Target, a DUF4224 domain-containing protein from Pseudomonas: MNTIEFLSHQEVCELTGARTKAGQIAVLARNGIRHTIKRTGWPCVVAAALVGGKEAVKESTGWQPRKAG

Starting design, a 94-residue minibinder: SNAELRRRGLALFDRAKVLSEKIDALFAGHEDLFKKDEMETSDAFLNVFSRFSNYLFAGNYRAADRYAKEKGFEKLMDDTKVVLAAVEAAVAAQ

The site on the target combines basic side chains, including Arg19, Lys21 and Arg39, with a patch formed by His9, Thr40 and Trp42. The binder meets it with two helices. On helix 1, Ser20 hydrogen-bonds to target Trp42, Glu21 and Asp24 engage target Lys21, and Phe27 and Glu31 lie against target Arg19. On helix 2, Asp43, Leu46 and Asn47 gather around target His9, while Phe49 and Phe57 rest on target Thr40 and Arg39, respectively.

Every structure here is predicted, and every binding outcome is inferred from those predictions without measurement.

## Round 1: N47Q

N47Q, on helix 2, sharply reduces predicted binding relative to the starting design. Binder Asn47 sits against target Ser8 and hydrogen-bonds to the backbone of target His9, whereas the glutamine variant cannot be placed reliably on the target. Glutamine keeps the amide but adds a methylene, which may carry it past a backbone partner that has little freedom to adjust. Asn47 stays.

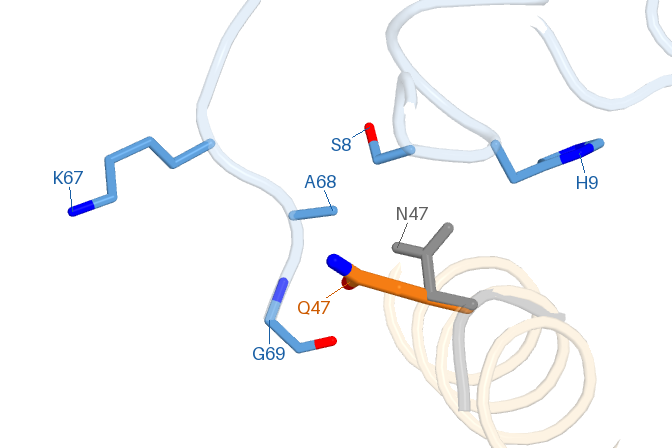
N47Q laid onto the earlier design's pose near target Ser8 and His9, with the old side chain gray, the new one orange and target residues blue. Each close-up shows one of several predicted models, with close polar atoms joined by dashes; the text counts only contacts that most of the models share.

## Round 2: F27L

With F27L on helix 1, predicted binding is greatly improved, and this variant becomes the running best. Binder Phe27 touches both Arg19 and Trp42 of the target, while Leu27 touches only Arg19. A lost contact does not itself explain a gain. Possibly the smaller hydrophobic side chain lets the helix settle more comfortably than the rigid ring does.

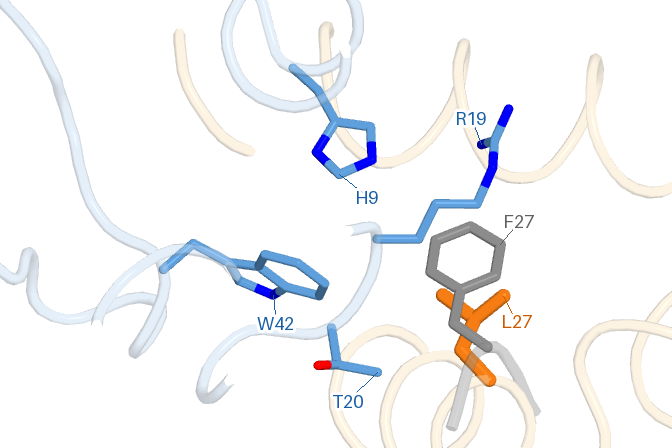
F27L with target His9, Arg19, Thr20 and Trp42.

## Round 3: F49Y

F49Y, on helix 2, underperforms the running best in silico. Either ring rests on target Thr40. Elsewhere, binder Asn47 gains a hydrogen bond to the backbone of target Gln10, and binder Asp43 loses its packing against target His9. The added hydroxyl finds no evident partner, so it may cost desolvation or nudge the helix. Phe49 is kept.

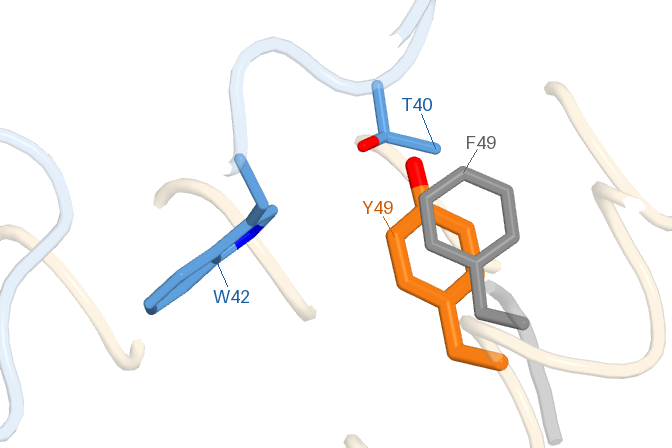
F49Y beside target Thr40 and Trp42.

## Round 4: D24N

Predicted binding falls steeply with D24N, on helix 1. Binder Asp24 hydrogen-bonds to the backbone of target Lys21 and nestles against that residue and target Trp42. Asparagine yields no dependable model of the complex and is set aside. Since the two side chains are nearly the same size, the carboxylate probably matters, as a strong hydrogen-bond acceptor in positively charged surroundings.

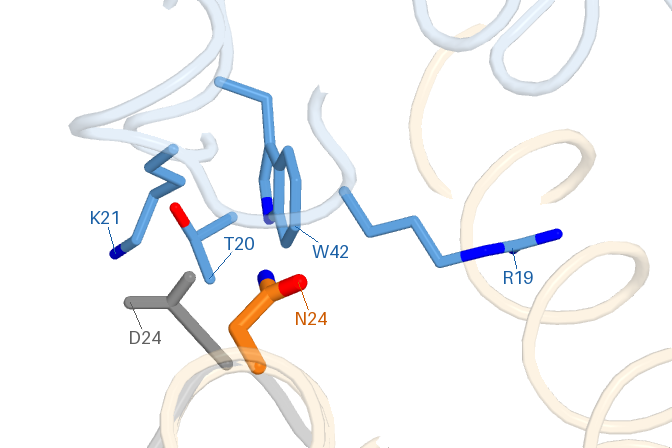
D24N overlaid on the earlier design's pose, with target Arg19, Thr20, Lys21 and Trp42.

## Round 5: E31W

E31W, further along helix 1, underperforms by a wide margin in silico. Binder Glu31 lies along target Arg19 and forms a salt bridge with it, but with tryptophan the binder's placement becomes uncertain. An indole can stack on arginine in principle, yet here the lost charge pairing, the added bulk or both seem to dominate. Glu31 remains.

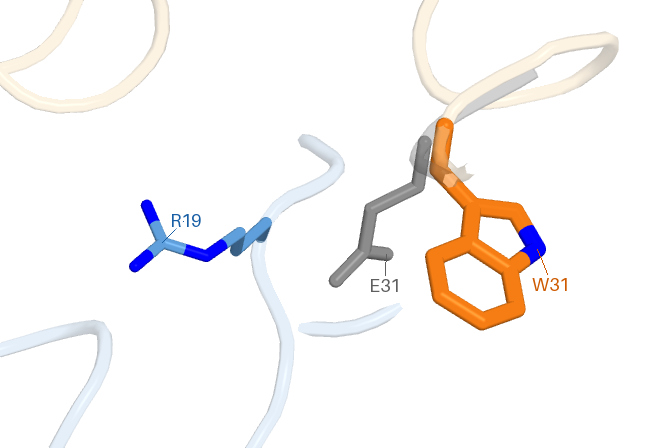
E31W placed on the earlier design's pose next to target Arg19.

## Round 6: R62K

R62K leaves predicted binding essentially unchanged. The position is on helix 3, where neither arginine nor lysine makes a lasting contact with the target. A swap that preserves charge outside the interface would be expected to matter little, and the running best keeps Arg62.

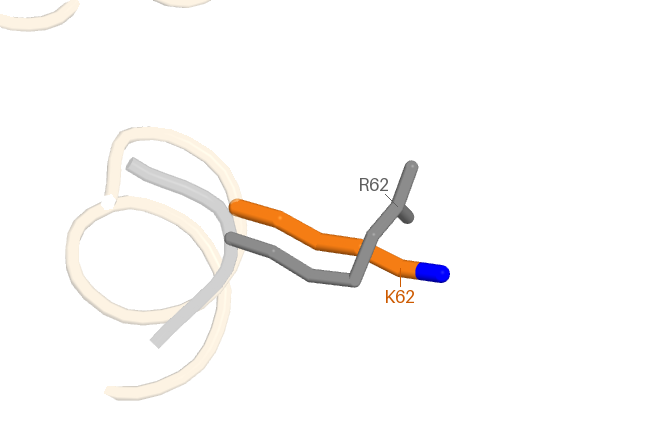
R62K, with no target residue near enough to be drawn.

## Round 7: F57Y

F57Y, on helix 2, performs about level with the running best in silico. Both aromatic side chains lean on target Arg39, and the tyrosine hydroxyl adds no new interaction, which probably accounts for the tie. The edit is not carried forward.

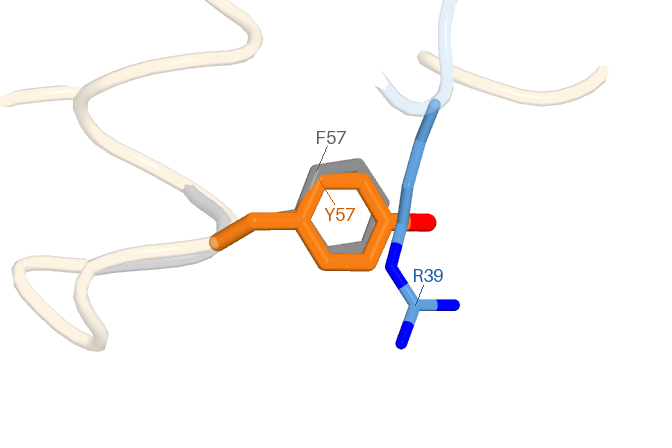
F57Y beside target Arg39.

## Round 8: D24Y

With D24Y, predicted binding is strongly reduced. The edit removes the aspartate that bonds to the backbone of target Lys21, and no trustworthy bound arrangement emerges. A large ring may fit poorly between target Lys21 and Trp42, although the similar result with asparagine suggests that losing the carboxylate is damaging enough. Asp24 is retained.

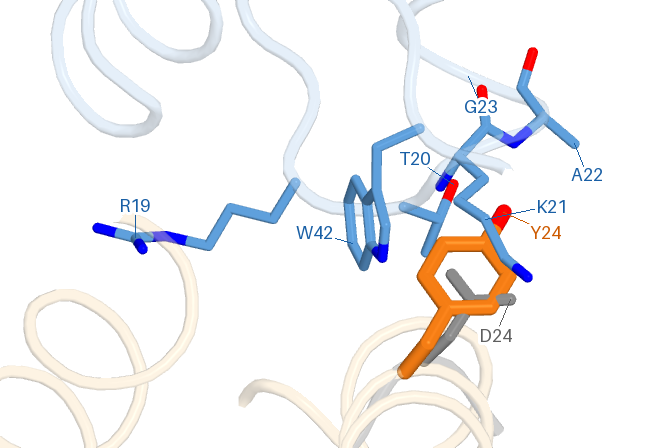
D24Y laid onto the earlier design's pose, with target Arg19 through Gly23 and Trp42.

## Round 9: F49L

The F49L variant underperforms heavily in silico and is dropped. Binder Leu49 still reaches target Thr40, but the hydrogen bond from binder Ser20 to target Trp42 disappears. The phenyl ring may therefore help hold the two binder helices in register. Taken with F49Y, this suggests a position suited to an aromatic ring without a polar tip.

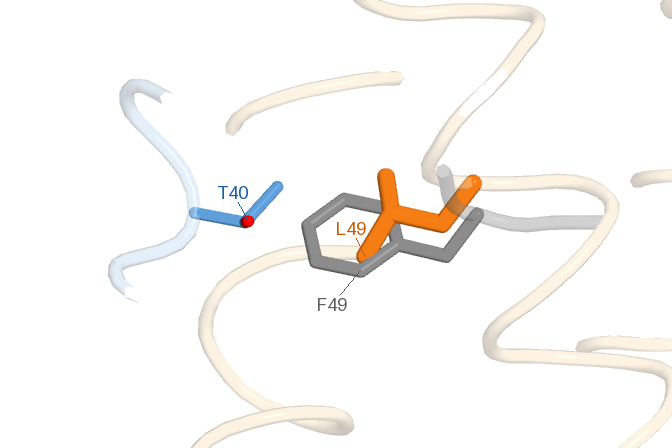
F49L next to target Thr40.

## Round 10: N47H

N47H brings a large reduction in predicted binding. In the running best, Asn47 touches target His9 and hydrogen-bonds both to its backbone and to target Gln10. The histidine variant has no well-defined position on the target. Like glutamine, histidine can form hydrogen bonds, so asparagine's particular reach and shape appear to be what counts. Asn47 stays.

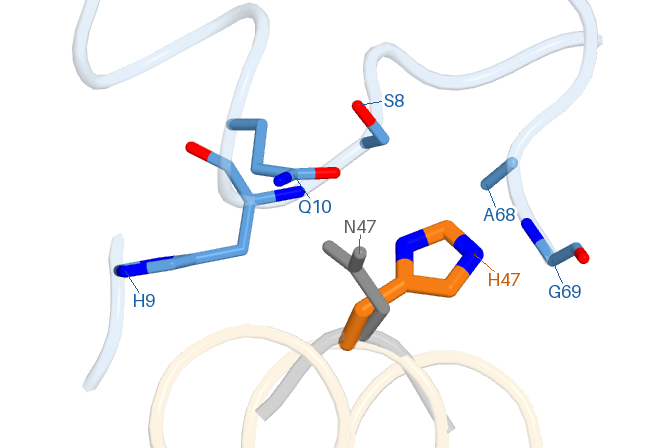
N47H overlaid on the earlier design's pose near target Ser8, His9 and Gln10.

## Round 11: K71T

Predicted binding is about the same after K71T. Neither side chain at this helix 3 position holds a consistent contact with the target, which likely explains why removing the charge makes so little difference. The running best keeps Lys71.

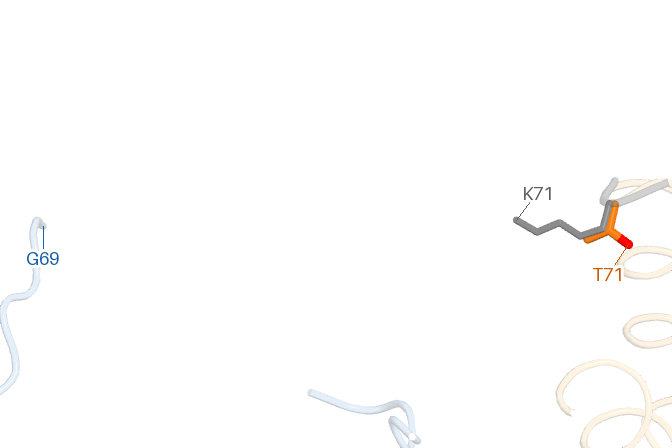
K71T with target Gly69.

## Round 12: K17I

K17I, on helix 1, reduces predicted binding severely. Binder Lys17 donates a hydrogen bond to the backbone of target Arg39 in the running best, while the isoleucine variant gives no reliable complex. A shorter, branched hydrocarbon cannot make that bond, a plausible source of the loss. Lys17 is kept.

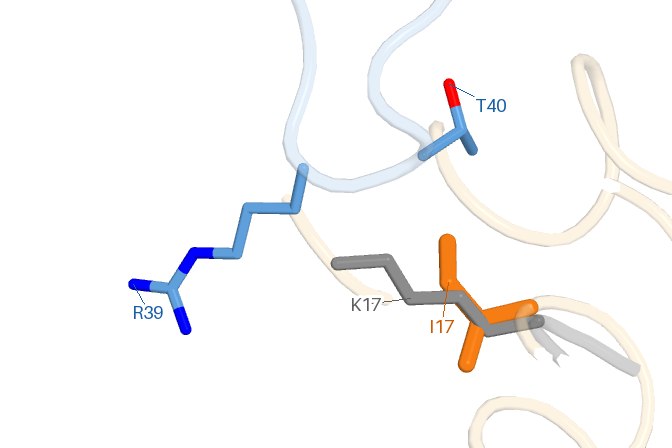
K17I placed on the earlier design's pose beside target Arg39 and Thr40.

## Round 13: D24L

In silico, D24L falls far short of the running best. Leucine is close to aspartate in shape but cannot accept the hydrogen bond from the backbone of target Lys21, and the binding mode is left unresolved. Hydrophobic character next to target Trp42 apparently cannot replace the polar interaction, so the edit is discarded.

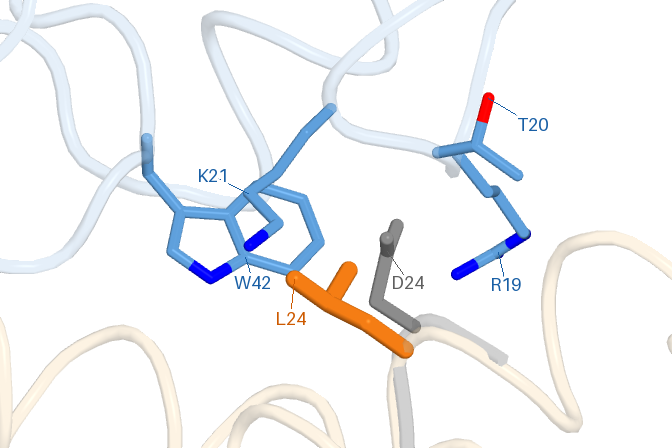
D24L laid onto the earlier design's pose among target Arg19, Thr20, Lys21 and Trp42.

## Round 14: E21D

E21D, on helix 1, outperforms the running best in silico and is carried forward with F27L. Binder Glu21 pairs with target Lys21 in the starting design but only grazes it in the F27L background, whereas Asp21 forms a salt bridge. The shorter side chain may hold its charge in a better place. Binder Lys17 also gains packing against target Thr40 and comes close to the like charge of target Lys21, a possible repulsion that seems to be outweighed.

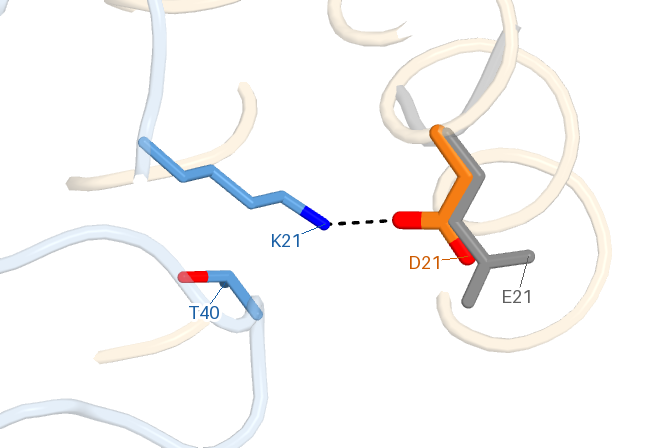
E21D with target Lys21 and Thr40.

## Round 15: D24A

D24A greatly reduces predicted binding against the new running best and is not kept. Alanine lacks the group that bonds to the backbone of target Lys21 and offers less surface to target Trp42, and the variant cannot be positioned with confidence. Small, large, polar and hydrophobic replacements all fare poorly, which points to a need for the aspartate's carboxylate.

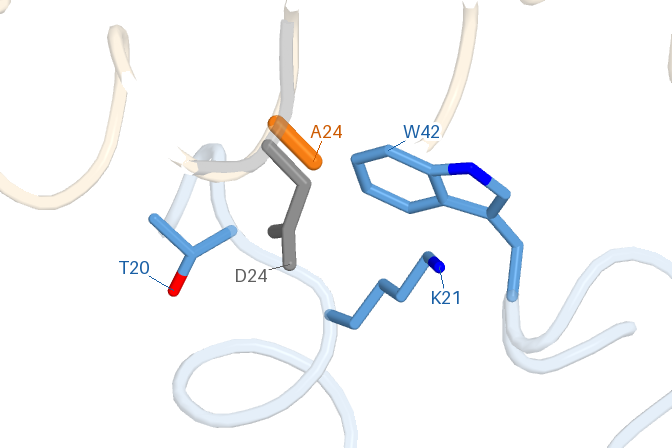
D24A overlaid on the earlier design's pose, with target Thr20, Lys21 and Trp42.

## Round 16: N54M

With N54M on helix 2, predicted binding is reduced. Both asparagine and methionine contact target Phe6, so the more hydrophobic side chain gains no new partner, and binder Lys17 loses its packing on target Thr40. That may reflect a small shift of the binder, though the local contacts do not explain the result. Asn54 remains.

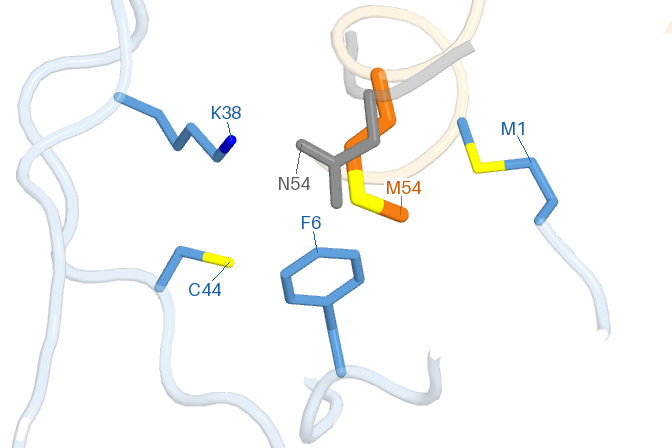
N54M near target Met1, Phe6, Lys38 and Cys44.

## Round 17: F57D

F57D improves predicted binding and joins the running best. Binder Phe57 rests on target Arg39, while Asp57 instead forms a salt bridge with target Lys38. Since tyrosine makes no real difference here, this basic stretch of the target seems better served by a complementary charge than by a ring.

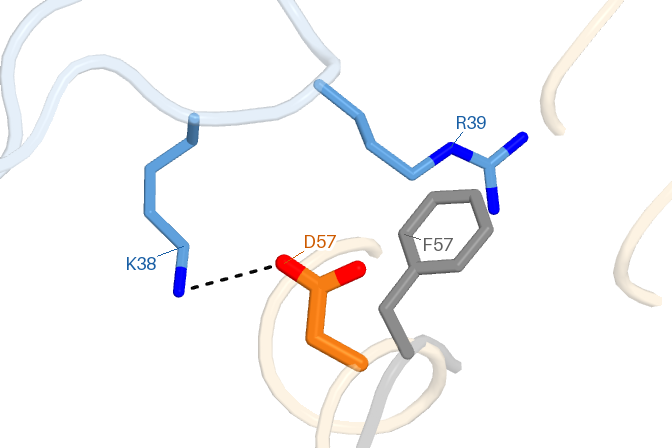
F57D beside target Lys38 and Arg39.

## Round 18: L46S

L46S, on helix 2, underperforms drastically in silico. Binder Leu46 spans target His9 and Trp42, but serine reaches only His9. Binder Asp43 also loses its packing on target His9, and binder Arg51 and Asn54 both lose target Phe6. The leucine's hydrophobic bulk probably helps seat much of helix 2, and it stays.

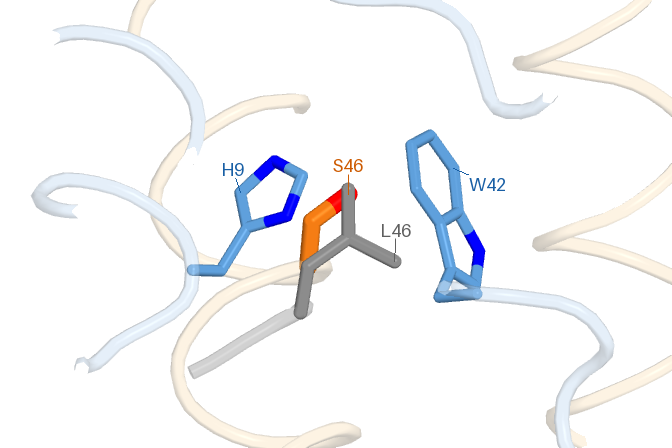
L46S with target His9 and Trp42.

## The overall best design

The best design carries E21D, F27L and F57D: SNAELRRRGLALFDRAKVLSDKIDALLAGHEDLFKKDEMETSDAFLNVFSRFSNYLDAGNYRAADRYAKEKGFEKLMDDTKVVLAAVEAAVAAQ

It far outperforms the starting design in silico, and its interface is predicted with confidence.

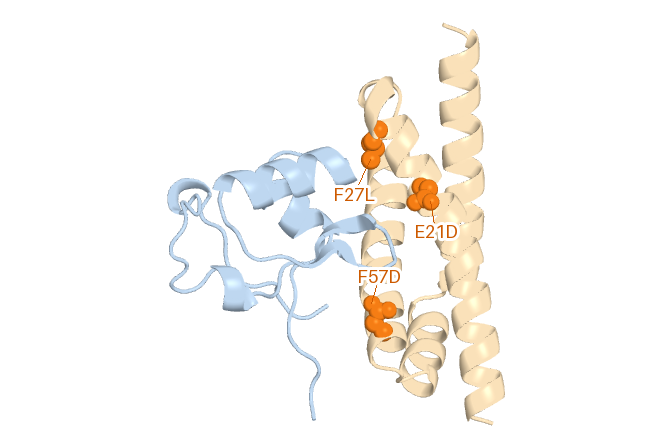
The whole final complex, with the target pale blue, the binder pale orange and the side chains that differ from the start as orange spheres.

## What this target wants from a binder

The predictions favor acidic side chains facing the target's basic ones: binder Asp21 for target Lys21, binder Glu31 and Asp43 for target Arg19, and binder Asp57 for target Lys38. They also favor short polar residues that bond to the target's backbone, with binder Asp24 at target Lys21 and binder Asn47 at target His9 and Gln10. Neither tolerates any replacement tried, however conservative.

For packing, the models prefer binder Leu46 across target His9 and Trp42, leucine over phenylalanine at binder position 27 against target Arg19, and binder Phe49 on target Thr40. Binder Phe13, Ser20, Met39, Asp43 and Arg51 all contact the target, but no edit tests their importance.

The predictions argue against removing the charge at binder positions 24 and 31, enlarging Asn47, making position 46 small and polar, or altering the Phe49 ring. They also disfavor the hydrophobic swaps tried at binder Lys17 and Asn54. The edits tried on helix 3 leave predicted binding about where it is, so the useful positions appear to lie on helices 1 and 2.